# Reading the interface of a gluconokinase minibinder

The target, gluconokinase: MEKKDGIKPRILVVMGVSAVGKTTIAEALVERLHWPFQEGDDLHPAANREKMRSGTPLTDEDRKPWLEKVAAWIDARRAASEPGIITCSALKKAYRKVIIGDRPGVNLLYLKADRRILEERIDKRKGHFMSPNLLESQLQTLEEPSEDERAFTVIVHGNIDETVESTLSLLRTDKP

The starting minibinder, 69 residues long: QPLSPEEQEAMLRYFQLLLDFFYGGSEAAREALAALHGVPGDRSSPRGRRRFRRFLREDFELALNYMSQ

A model of the two together, with the target as the first chain:
């Protein structure tokens, strides 16, 4: 098992609410670690895409095949003895049980930001295409990882480079 | 707070462009999104395209998470 930058290979599920910077941080980590990468949202089946396009929110039944595709991507890395990074909001503990459960070598990377920082990032966007209420909905849905979920929790302060370095430092401890 | 009907309609129209771009690979959707955001006409720059895609990804995730929560 070959370490990179003193970091043991593993599979990370990069989680958090929107505007926290999941894809930005994940891509920066991929650039440093050269681990396989997947956008979890890209795994939605066509039926889910069509339903969302029509303006109808997904149900738990709709999410199940999507979460199973996320879990399958993770299991493909495990079967190949490969590390990986996958983004997934994973806001509820029940979703995390499907994609992580008791799988060895798979950890959450929970990106946590102060609400004020998230609001500032959304307020800086041009136009009036996205309501601030979308963030509120996610914050109300969020079930933060419990201690038994072995999450690496990184506090986001707004500076991307600082967040990446904090993440790498935490991963080097190998203690979630 | 649920979205007002007007906010929901505006979000849905924008989200449909994002779906066409990210899931459909639609160049027409990309052009519409670029125009909507006032992006300069030079779309040949690989760096500019990556930056714009990352910018759009954040909006896409916000809307998508609202729809898939």

The binder met the target mainly through two helices. Helix 4 ran past a polar patch around target Ser18, Lys22 and Asp41 and set binder Leu62 against target Met130, Leu134 and Leu135. Helix 1 lay along the target stretch from Arg49 to Gly55 and, together with helix 2, touched target Phe129.

All structures and binding outcomes here were computed, and none has been tested by experiment. Each round edited the current lead, meaning the best design so far, and was judged against it.

## The polar patch and helix 1

Round 1 made the edit E61D, and predicted binding was stronger. Binder Glu61 had formed a salt bridge with target Lys22, but close to the like charges of target Glu39 and Asp41. The shorter aspartate kept the bridge, traded a hydrogen bond to target Thr23 for one to Ser18, and no longer crowded Glu39. Reduced repulsion was a plausible reason for the gain. E61D was carried forward.

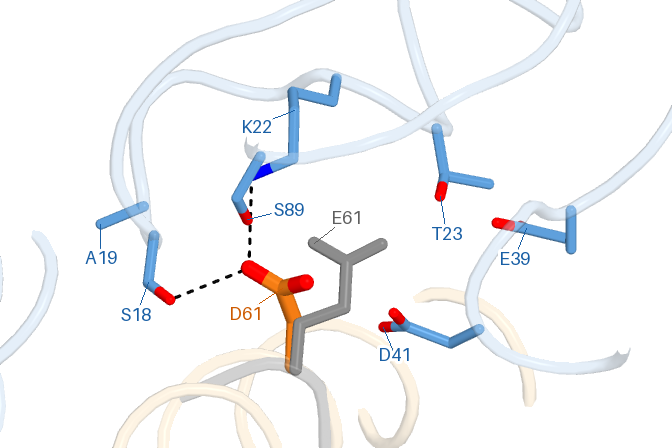
E61D, with the old side chain in gray, the new one in orange, and target residues including Ser18, Lys22, Glu39 and Asp41 in blue. Dashes in these pictures mark polar contacts in a single prediction; the text counts only contacts that most of the models share.

Round 2 tried L19M, which left predicted binding about the same. Binder Leu19 had rested against target Arg53, and the longer, flexible methionine reached Arg49 as well. Nearby, binder Tyr23 lost a hydrogen bond to target Asp42, perhaps offsetting the added packing. The edit was not kept.

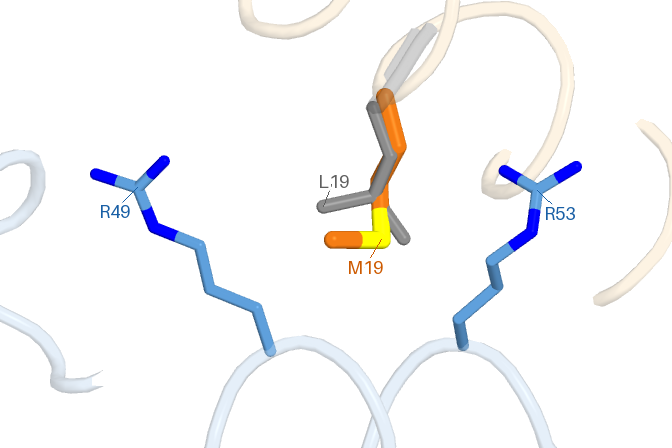
L19M beside target Arg49 and Arg53.

In round 3, Q8R made no appreciable difference to predicted binding. Binder Gln8 had lacked a steady partner, whereas arginine donated a hydrogen bond to the backbone of target Gly55. However, binder Leu12 came away from target Ser54, and the same Tyr23 bond was lost. The current lead stood.

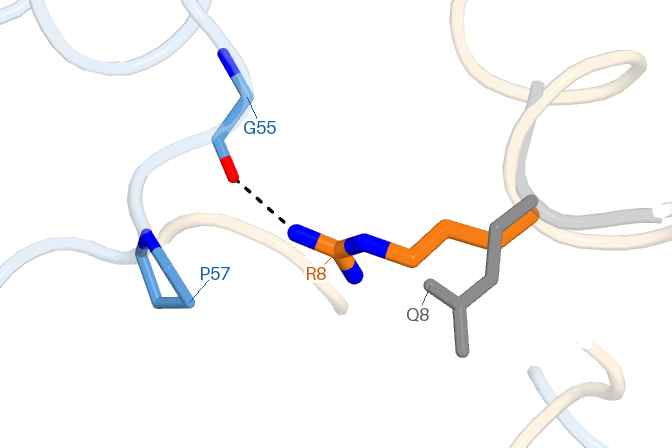
Q8R near target Gly55 and Pro57.

## The hydrophobic patch and its neighbors

Round 4 introduced L62P, and predicted binding was far weaker. Binder Leu62 had nestled among target Ser18, Ile122, Met130, Leu134 and Leu135. With proline, the binder could not be placed reliably. Proline lacks both leucine's reach and the amide hydrogen a helix uses, so it probably spoiled the packing and distorted helix 4. The edit was dropped.

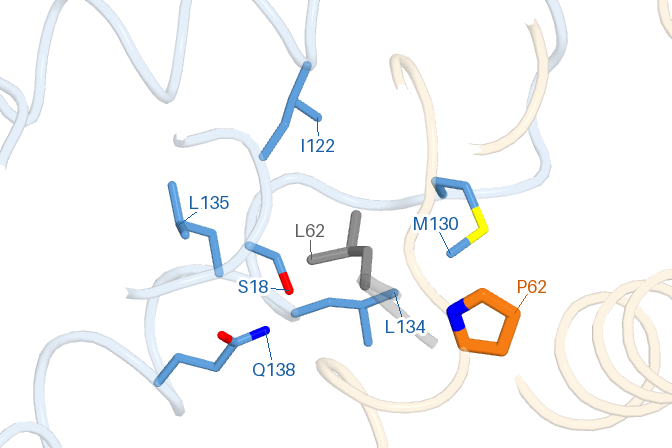
L62P laid onto the earlier design's pose, among target Ile122, Met130, Leu134 and Leu135.

Round 5 combined Q8R, L19M and N65I, giving stronger predicted binding. Binder Arg8 and Met19 made the contacts seen when each was tried alone. At binder position 65, isoleucine gave up asparagine's hydrogen bonds to target Ser18 and Ser89 and packed against Ser89 and Gln138. New hydrogen bonds also joined the binder's Leu62 backbone to target Gln138, and binder Gln69 to target Ser89. The gain could be assigned only to the combination, and all three edits entered the current lead.

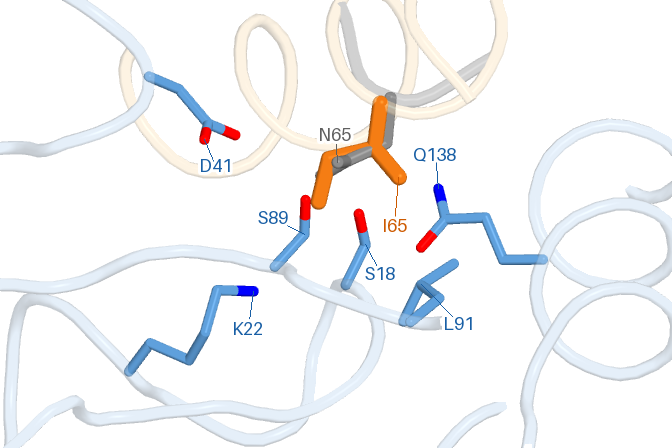
N65I with target Ser18, Ser89, Leu91 and Gln138.

## Around the target's charged side chains

With D20Y in round 6, predicted binding became far weaker. Binder Asp20 had formed a salt bridge with target Arg53, and the tyrosine variant had no dependable modeled placement. Replacing a small, complementary charge with a bulky neutral ring may have loosened helix 1 from the target. Asp20 stayed.

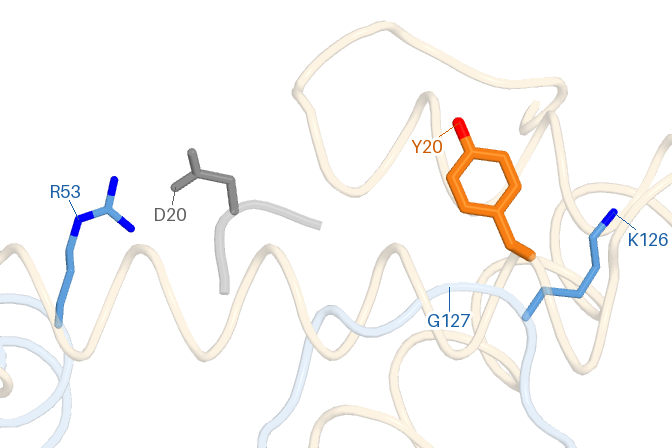
D20Y laid onto the earlier design's pose, with target Arg53, Lys126 and Gly127.

Round 7 brought together Q16W, H37I and Q69S, and predicted binding was weaker. Binder Trp16 preserved glutamine's contacts with target Arg53, while position 37 only grazed the target before and after. Binder Gln69 had hydrogen-bonded to target Ser89 and leaned on Leu91 and Tyr95, contacts that the shorter serine lost. That loss may have contributed, but no edit was tested separately, and none was kept.

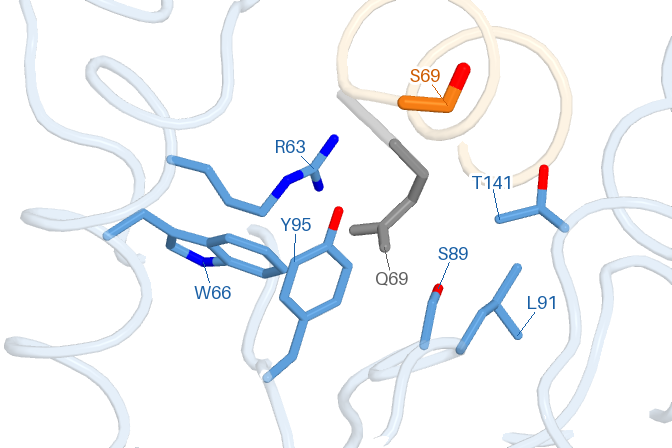
Q69S with target Arg63, Ser89, Leu91 and Tyr95.

E7S, Y23N and D61K followed in round 8 and gave far weaker predicted binding. No trustworthy complex emerged, leaving only the old contacts as clues. Binder Glu7 had scarcely met the target, Tyr23 had lain against target Asp42 and Arg49, and Asp61 had paired with target Lys22. A lysine facing Lys22 would be expected to repel it, but losing the tyrosine ring could also have mattered. The set was discarded.

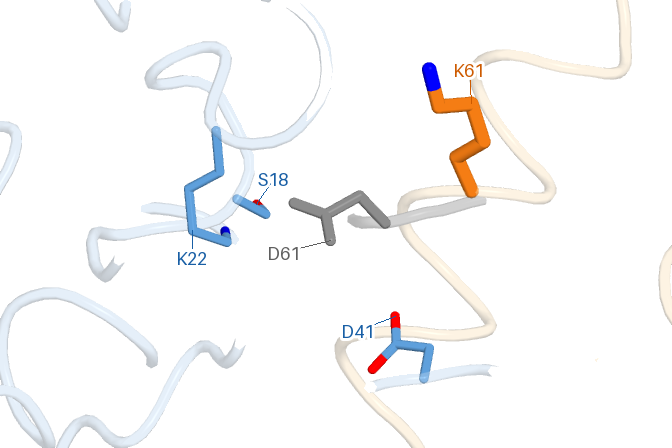
D61K with target Ser18, Lys22 and Asp41.

## Along helix 4

Round 9 tested E58W, with predicted binding essentially unchanged. In the current lead, binder Glu58 only brushed the target, whereas tryptophan spread over target Ala19, Arg121, Ile122 and Arg125. Meanwhile binder Asp61 lost its links to target Ser18 and Lys22, though it gained a hydrogen bond to Thr23. The large ring seemingly won its packing at a neighbor's expense, and it was not adopted.

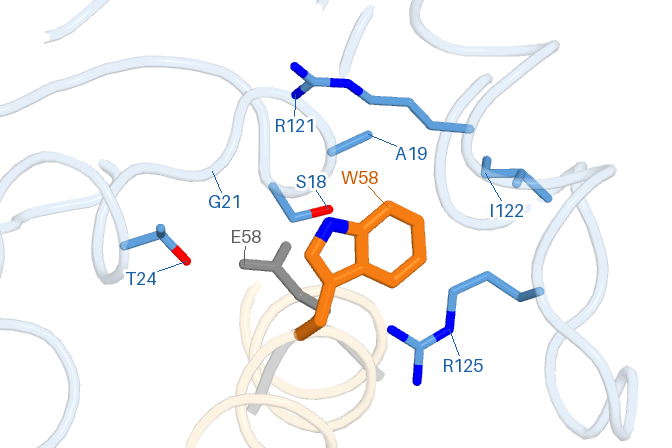
E58W among target Ala19, Arg121, Ile122 and Arg125.

In round 10, the reversal I65N left predicted binding much as it was. Binder Asn65 recovered its hydrogen bonds to target Ser18 and Ser89, while the bond from binder Leu62 to target Gln138 disappeared. The site thus appeared to accept either polar bonding or nonpolar packing, which argued against crediting isoleucine alone for round 5. Ile65 remained.

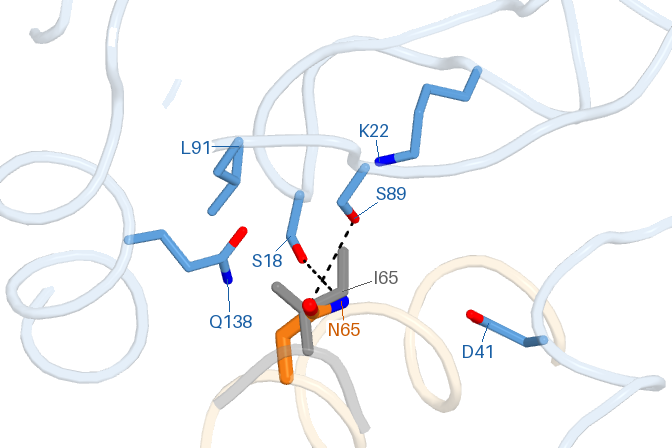
I65N with target Ser18, Ser89 and Gln138.

## Along helix 1

Predicted binding held level after A10K in round 11. Binder Ala10 had been in light contact with target Phe129, and lysine reached His128. A flexible side chain lying against a loop may bury too little surface to matter. The current lead kept alanine.

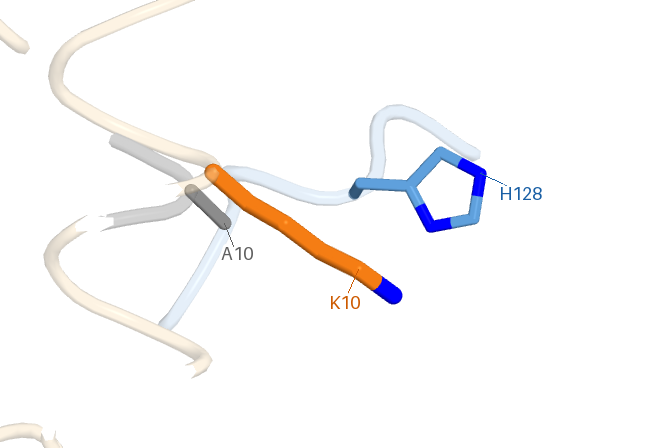
A10K beside target His128.

Round 12 made the edit Y23K, and predicted binding was far weaker. Binder Tyr23 had packed against target Asp42 and Arg49. Lysine still touched Arg49 and even formed a salt bridge with Asp42, while binder Asp61 lost its bridge to target Lys22. That bridge had also vanished in round 9 without a net penalty, so the contacts did not fully explain the drop. Possibly a broad, neutral ring suited this mixed-charge surface better than a positive charge beside Arg49. Tyrosine was retained.

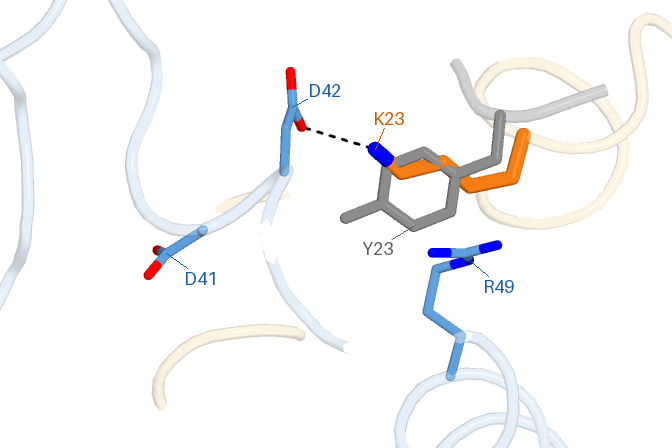
Y23K with target Asp41, Asp42 and Arg49.

Y14R, in round 13, had little effect on predicted binding. Binder Tyr14 had covered target Phe129 and Met130, and arginine kept only the Phe129 contact. Binder Met11 newly touched target Leu134, which may have compensated. The edit was set aside.

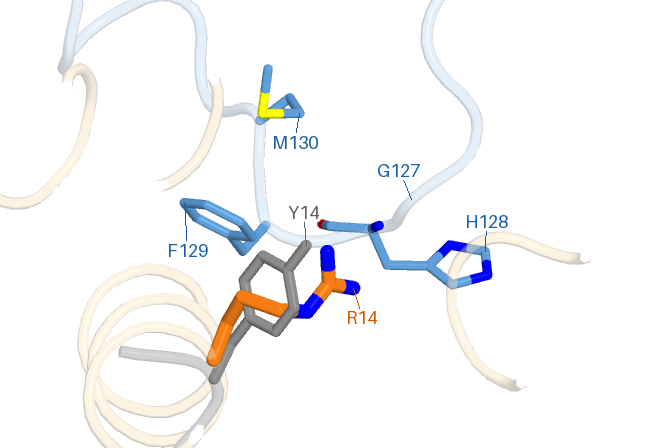
Y14R near target His128, Phe129 and Met130.

## Where helix 4 meets the target's loops

Round 14 tried E58D, and predicted binding stayed about the same. Where binder Glu58 had made only glancing contact, aspartate formed a salt bridge with target Arg125. Such a pairing may barely repay the cost of stripping water from both charges. The current lead did not change.

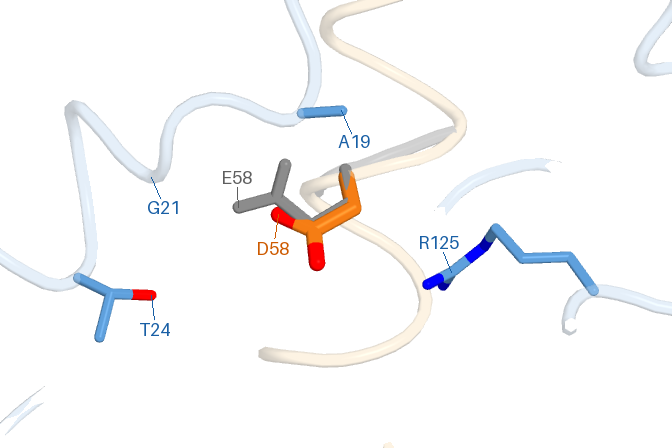
E58D with target Ala19, Thr24 and Arg125.

Round 15 introduced M67I, and predicted binding grew stronger. Binder Met67 had stretched across target Met52, Gly55, Thr56 and Pro57, with a backbone hydrogen bond to Leu58. Isoleucine touched just Met52 and Gly55, and binder Ser68 took over the backbone bond. Binder Gln69 also switched its hydrogen bond from target Ser89 to Ser137. The compact side chain may have let the binder's tail settle more favorably, although the contacts alone did not establish why. M67I was kept.

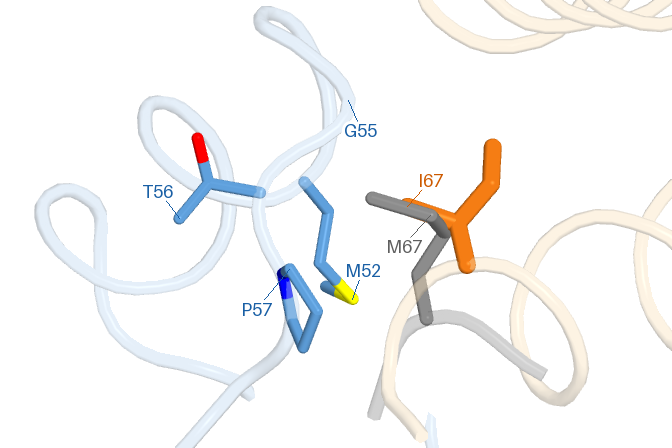
M67I with target Met52, Gly55, Thr56 and Pro57.

## The whole interface

The best design overall: QPLSPEEREAMLRYFQLLMDFFYGGSEAAREALAALHGVPGDRSSPRGRRRFRRFLREDFDLALIYISQ

It carried Q8R, L19M, E61D, N65I and M67I. Its predicted binding was far stronger than the starting design's, and its interface was modeled with confidence.

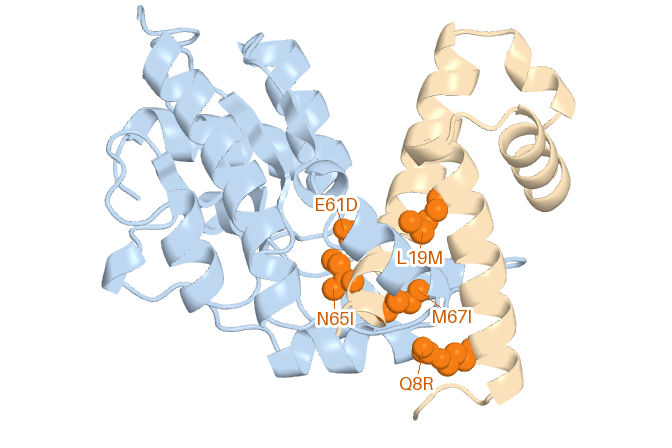
The final complex, with the target in pale blue, the binder in pale orange, and side chains that differ from the start as orange spheres.

On binder helix 4, the predictions favored leucine at position 62 against the target's hydrophobic patch, and a short acid at 61 that reached target Lys22 while staying clear of Glu39. They preferred compact, branched isoleucine to methionine at 67. On helix 1, they favored an acid at 20 facing target Arg53 and a tyrosine ring at 23 against target Asp42 and Arg49. Binder Arg8, Met19 and Ile65 helped as a group, while positions 10, 14 and 58 tolerated the substitutions tried without rewarding their new contacts.

The predictions argued against proline at binder position 62, tyrosine in place of the acid at 20, and lysine at 23. A positive charge at 61 also looked risky, although it was tried only alongside other edits.